Scientist: The target is a DNA-binding helix-turn-helix protein from Clostridia, possibly just one domain of it: MNDPGKYLKSFRKQLKLGVKAVYAKTGVGDSTIRRIEEGATKYPHASQLKVLANFYGIDLIELYKAYGYLDDEDIKRKTVFFDNSELLTDEAIASIQGLINQLTEKGIQ

The starting binder is an antibody Fv: VH: QVQLVQSGAEVKKPGASVKVSCKASGYTSPVDLDHWVRQAPGQRLEWMGDIGPDKDRAGYNQKFKGRVTITRDTSASTAYMELSSLRSEDTAVYYCARTYRLRIASWGQGTLVTVSS VL: DIVMTQSPLSLPVTPGEPASISCRSRQSLQDSFGNNYLAWYLQKPGQSPQLLIYKASNRFSGVPDRFSGSGSGTDFTLKISRVEAEDVGVYYCFQNHDDPFTFGGGTKLEIK

How does it sit on the target?

Colleague: It has no reliably predicted placement. Every structure and binding effect here comes from computation rather than experiment. H: and L: mark the binder's heavy and light chains, each numbered sequentially, and unprefixed residues are the target's. Each round mutates the parent, the best design so far.

Scientist: Would the variant with H:L33→W and L:F33→Y bind weaker than the parent, or stronger?

Colleague: Weaker, the prediction says. Both mutations add bulk, in CDR-H1 and CDR-L1, but neither design settles into a dependable pose, so contacts can't explain it.

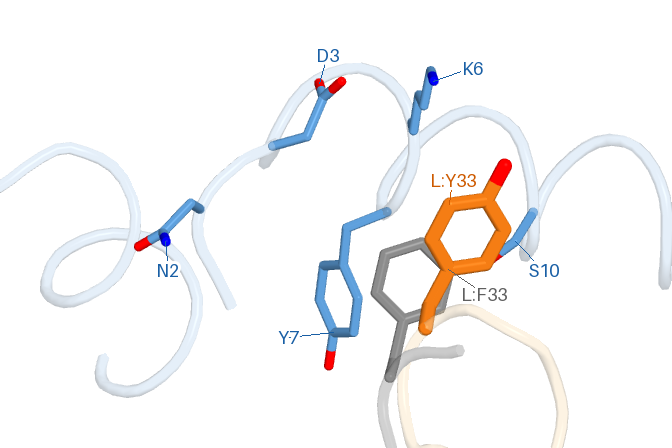
L:F33→Y is shown with the old side chain gray, the new one orange, and target N2, D3, K6, Y7 and S10 blue. Each close-up shows one of several predicted models, with close polar atoms joined by dashes; the text counts only contacts that most of the models share.

Scientist: What verdict would you give H:G52→E with L:F33→K?

Colleague: Unfavourable; predicted binding goes down. Charged side chains replace a CDR-H2 glycine and a CDR-L1 ring. The placement is still too uncertain to show why that hurts.

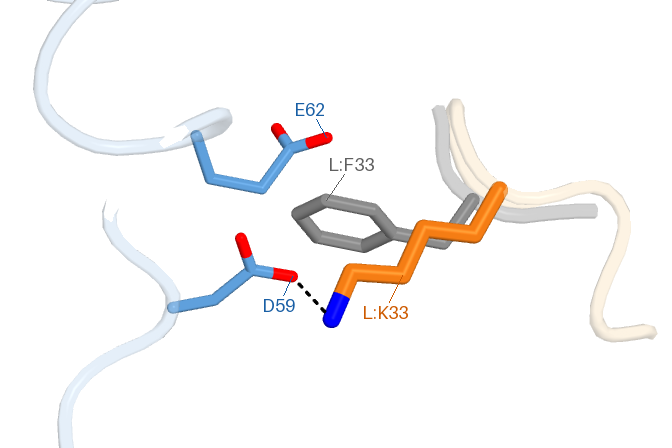
L:F33→K is shown with target D59 and E62, the old binder laid onto the new pose.

Scientist: What is the expected affinity change for H:P30→E with H:K55→E?

Colleague: An increase, so this becomes the parent. A credible pose appears, with H:E30 in CDR-H1 resting against target K25, while H:E55 in CDR-H2 has no lasting contact. Extra negative charge may suit this lysine-bearing surface, and losing proline may relax the loop, but neither mutation can be credited alone.

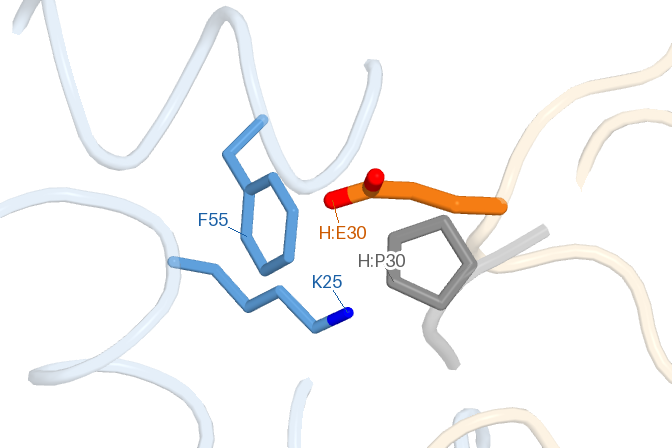
H:P30→E is shown with target K25 and F55.

Scientist: Could H:V31→F cost the binder some of its grip?

Colleague: Yes, the modelled grip loosens. The CDR-H1 valine nestles against target L15 and F55, and with phenylalanine the pose becomes uncertain. That hydrophobic spot probably has room for a small branched side chain but not a ring.

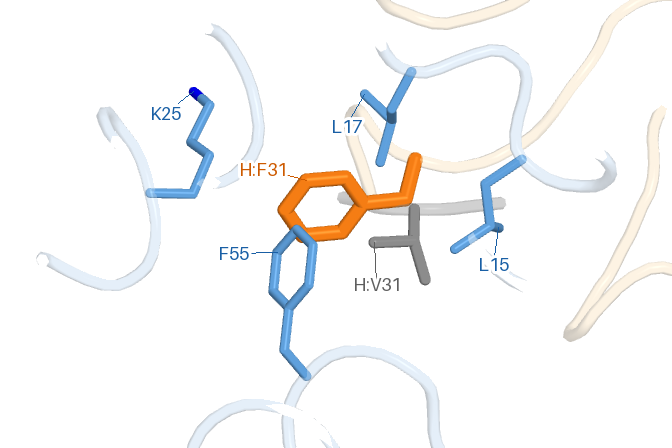
H:V31→F is shown with target L15, L17, K25 and F55.

Scientist: Does H:A58→T compromise binding relative to the parent?

Colleague: No, it's a predicted improvement, and it carries forward. The CDR-H2 alanine makes no consistent contact, whereas threonine just grazes target K16. So faint a touch hardly explains the gain, though a branched side chain might also steady the loop.

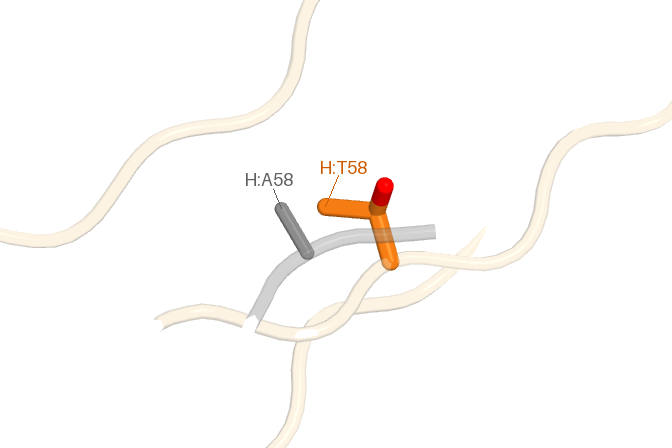
H:A58→T is shown, with no target residue close enough to draw.

Scientist: Up, down, or flat: binding after H:G59→Y, L:F33→Y and L:N35→D?

Colleague: Far down, as computed. In the parent, H:G59 brushes target K16, L:F33 lies against D3, K6 and Y7, and L:N35 skims Y7. The variant can't be placed reliably. Crowding at H:59 or a new acid near target D3 could be responsible, but the effects aren't separable.

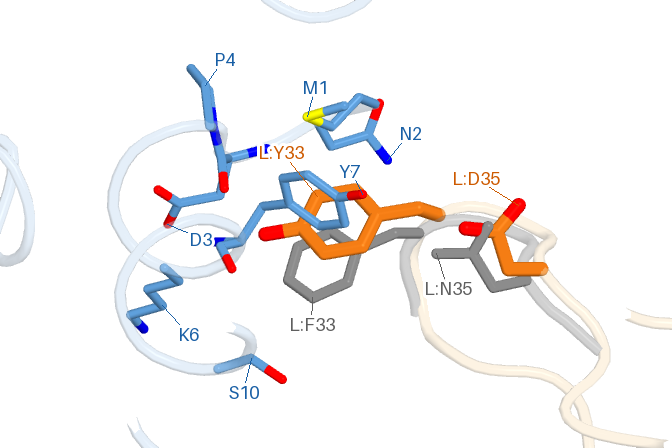
L:F33→Y and L:N35→D are laid onto the earlier pose, with target residues including D3, K6 and Y7.

Scientist: Would H:T58→L with L:S61→D bind weaker than the parent, or stronger?

Colleague: Weaker, by prediction. Leucine grazes target K16 as threonine does, and L:61 in CDR-L2 has no stable contact either way. Elsewhere, H:D50 comes against K16 while H:R101 leaves target G57. That loss in CDR-H3 may matter, though I can't assign it to either mutation.

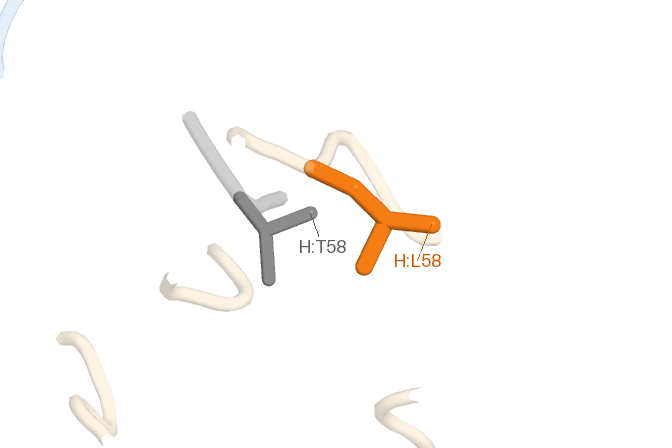
H:T58→L is shown, with no target residue near enough to include.

Scientist: What's your verdict on H:D54→N with L:Y37→R?

Colleague: Very unfavourable; modelled binding drops sharply. H:D54 in CDR-H2 sits against target L17 and A21 and hydrogen-bonds to the G18 backbone, whereas asparagine keeps only L17. At L:37, arginine retains tyrosine's hydrogen bond to target Q14 but loses the packing. H:D50 and L:F33 gain contacts with K16 and S10 respectively, but H:R57 ends up near the like charge of target R12. Both the lost contacts and that repulsion plausibly contribute.

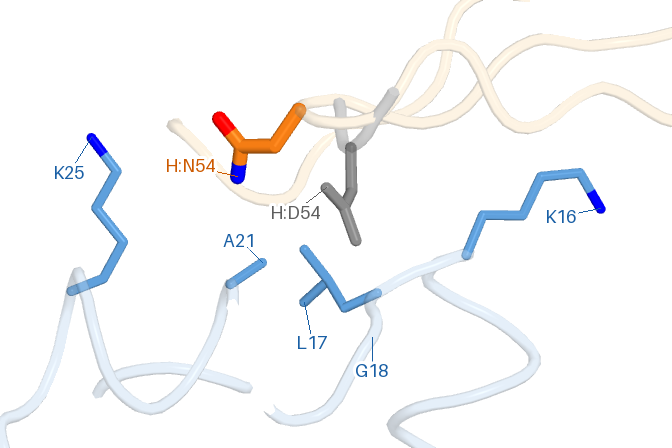
H:D54→N is shown with target K16, L17, G18, A21 and K25.

Scientist: What affinity change is expected for H:T58→R with L:F33→P?

Colleague: A large decrease, and the pose is no longer trustworthy. Proline removes the ring that meets target D3, K6 and Y7 and constrains the backbone, while arginine puts positive charge at a position bordering target K16. Either could do the damage.

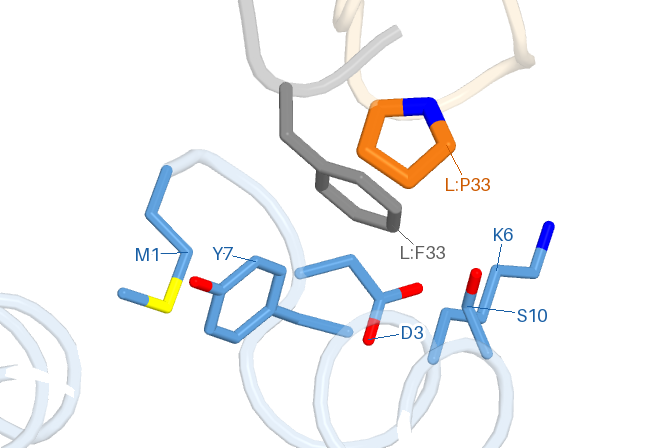
L:F33→P is shown with target M1, D3, K6, Y7 and S10.

Scientist: Could H:Y100→H cost the binder some grip?

Colleague: No, the predicted grip stays about as before. Neither ring at this CDR-H3 position engages the target consistently, which probably explains the indifference. The parent keeps its tyrosine.

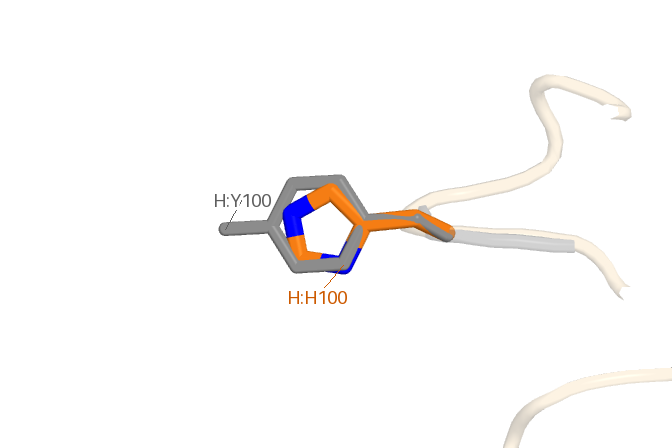
H:Y100→H is shown with the old binder laid onto the new pose and no target residue in drawing range.

Scientist: Do H:T99→S, L:D98→E and L:D99→T compromise binding?

Colleague: No, computed binding improves, and all three join the parent. None of these CDR-H3 and CDR-L3 positions holds a target contact before or after. However, H:R101 gains hydrogen bonds to the backbone of target N54 and F55 and leans on Y56. Meanwhile H:V31 loses target L15, L:F33 loses K6, and L:Y37 loses its hydrogen bond to Q14. I infer an indirect effect, with the loops shifting to seat H:R101 better.

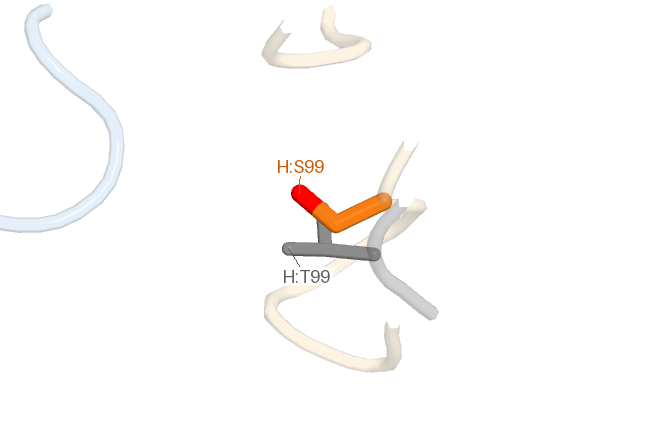
H:T99→S is shown, with no target residue close enough to draw.

Scientist: Is binding up, down, or flat after H:L33→Y and H:G59→R?

Colleague: Down steeply, in the prediction. H:L33 fits against target L15 and K16, and H:G59 lightly touches K16. The variant has no dependable placement. Tyrosine may be too bulky, and arginine may repel that lysine.

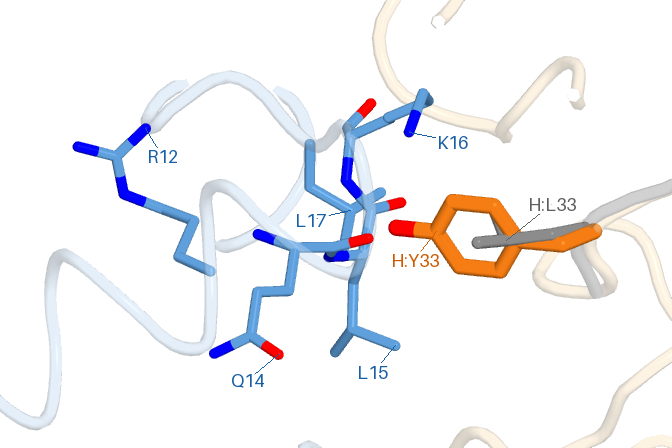
H:L33→Y is laid onto the earlier pose, with target R12, Q14, L15, K16 and L17.

Scientist: Would H:Y100→H with L:Y37→W bind weaker than the parent, or stronger?

Colleague: Stronger, as modelled, and both are kept. L:Y37 only skims target Y7 and F11 in the parent, whereas tryptophan packs properly against F11. H:E30 gains target F55, H:V31 regains L15, and L:N35 hydrogen-bonds to Y7, although L:S32 and L:F33 let go of M1. H:H100 still has no steady contact and is neutral alone in an earlier parent, so tryptophan's broader ring is the likelier cause.

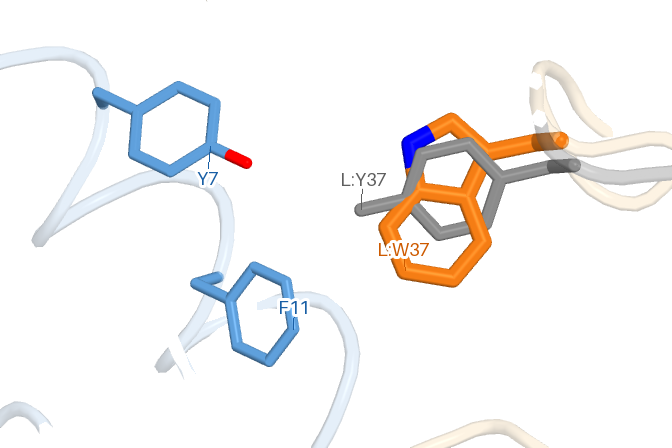
L:Y37→W is shown with target Y7 and F11.

Scientist: What verdict would you give H:R103→I with L:H97→R?

Colleague: Favourable; predicted binding goes up, making this the parent. Neither position, in CDR-H3 or CDR-L3, has a lasting target contact before or after, and H:E30 loses target F55. The contacts don't explain this gain.

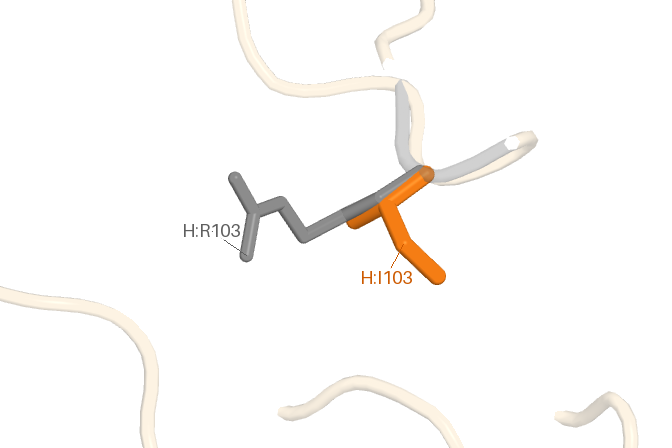
H:R103→I is shown with the old binder laid onto the new pose and no target residue near enough to draw.

Scientist: What is the expected affinity change for H:L33→Y with H:R57→H?

Colleague: A large decrease. In the parent, H:L33 meets target L15 and K16, while H:R57 lies along K16 and hydrogen-bonds to its backbone. The variant's pose is uncertain. Histidine may lack arginine's reach, and tyrosine may again crowd the site.

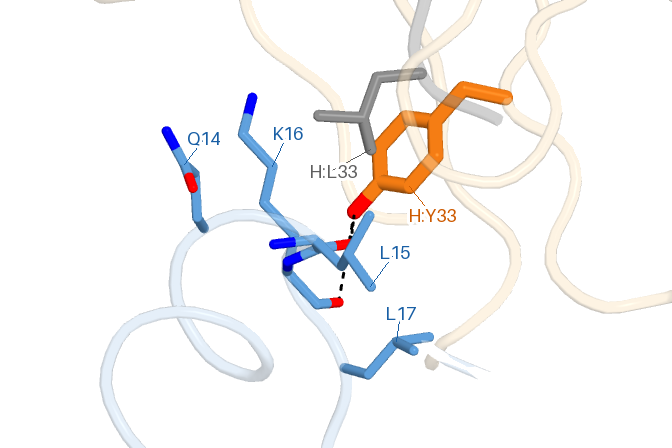
H:L33→Y is shown with target Q14, L15, K16 and L17.

Scientist: Could H:L33→F cost the binder some of its grip?

Colleague: Yes, the computed grip loosens greatly. Leucine's fit against target L15 and K16 gives way to no reliable pose. This mutation acts alone and keeps the position hydrophobic, so shape is the likely problem. That agrees with the losses in the variants carrying tryptophan or tyrosine here.

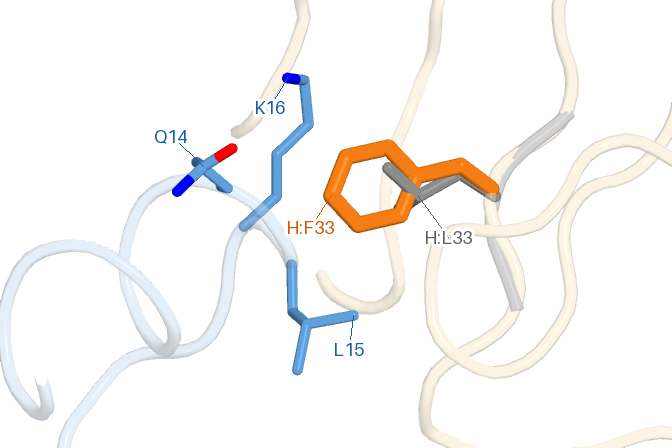
H:L33→F is laid onto the earlier pose, with target Q14, L15 and K16.

Scientist: Which design comes out best overall?

Colleague: The parent formed by adding H:R103→I and L:H97→R. It also carries H:P30→E, H:K55→E, H:A58→T, H:T99→S, H:Y100→H, L:Y37→W, L:D98→E and L:D99→T. It is predicted to bind far better than the start, with a confidently modelled interface.

Its sequence is: VH: QVQLVQSGAEVKKPGASVKVSCKASGYTSEVDLDHWVRQAPGQRLEWMGDIGPDEDRTGYNQKFKGRVTITRDTSASTAYMELSSLRSEDTAVYYCARSHRLIIASWGQGTLVTVSS VL: DIVMTQSPLSLPVTPGEPASISCRSRQSLQDSFGNNWLAWYLQKPGQSPQLLIYKASNRFSGVPDRFSGSGSGTDFTLKISRVEAEDVGVYYCFQNRETPFTFGGGTKLEIK

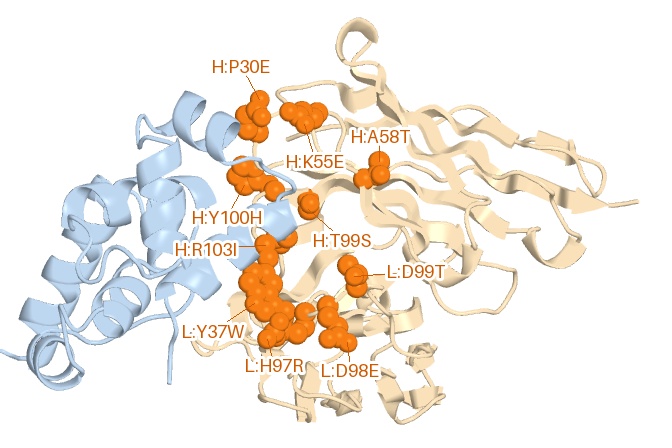
The whole final complex is shown with the target pale blue, the binder pale orange, and side chains that differ from the start as orange spheres.

Scientist: So what does this target want from a binder?

Colleague: The predictions favour compact aliphatic side chains around target L15. H:V31 covers L15 and F55, H:L33 meets L15 and K16, and H:L102 lies against F11, Q14 and L15. Rings suit CDR-L1, where L:W37 rests on target F11 and L:F33 now contacts Y7, I58, E62, L63 and A66.

Polar groups complete the interface. H:D50 forms a salt bridge with target K16, H:E30 sits against K25, and L:D31 and L:N35 hydrogen-bond to Y7. The target's backbone offers further hydrogen bonds, taken by H:D54 at G18, H:R57 at K16, and H:R101 at N54 and F55. Positions in CDR-H3 and CDR-L3 without direct contacts are also worth varying, since grouped mutations there improve modelled binding.

The predictions argue most clearly against aromatic rings at H:31 and H:33. With less certainty, because those mutations come in combinations, they also disfavour replacing L:F33, H:D54 or H:R57, and putting bulky or positive side chains at H:58 and H:59, beside target K16.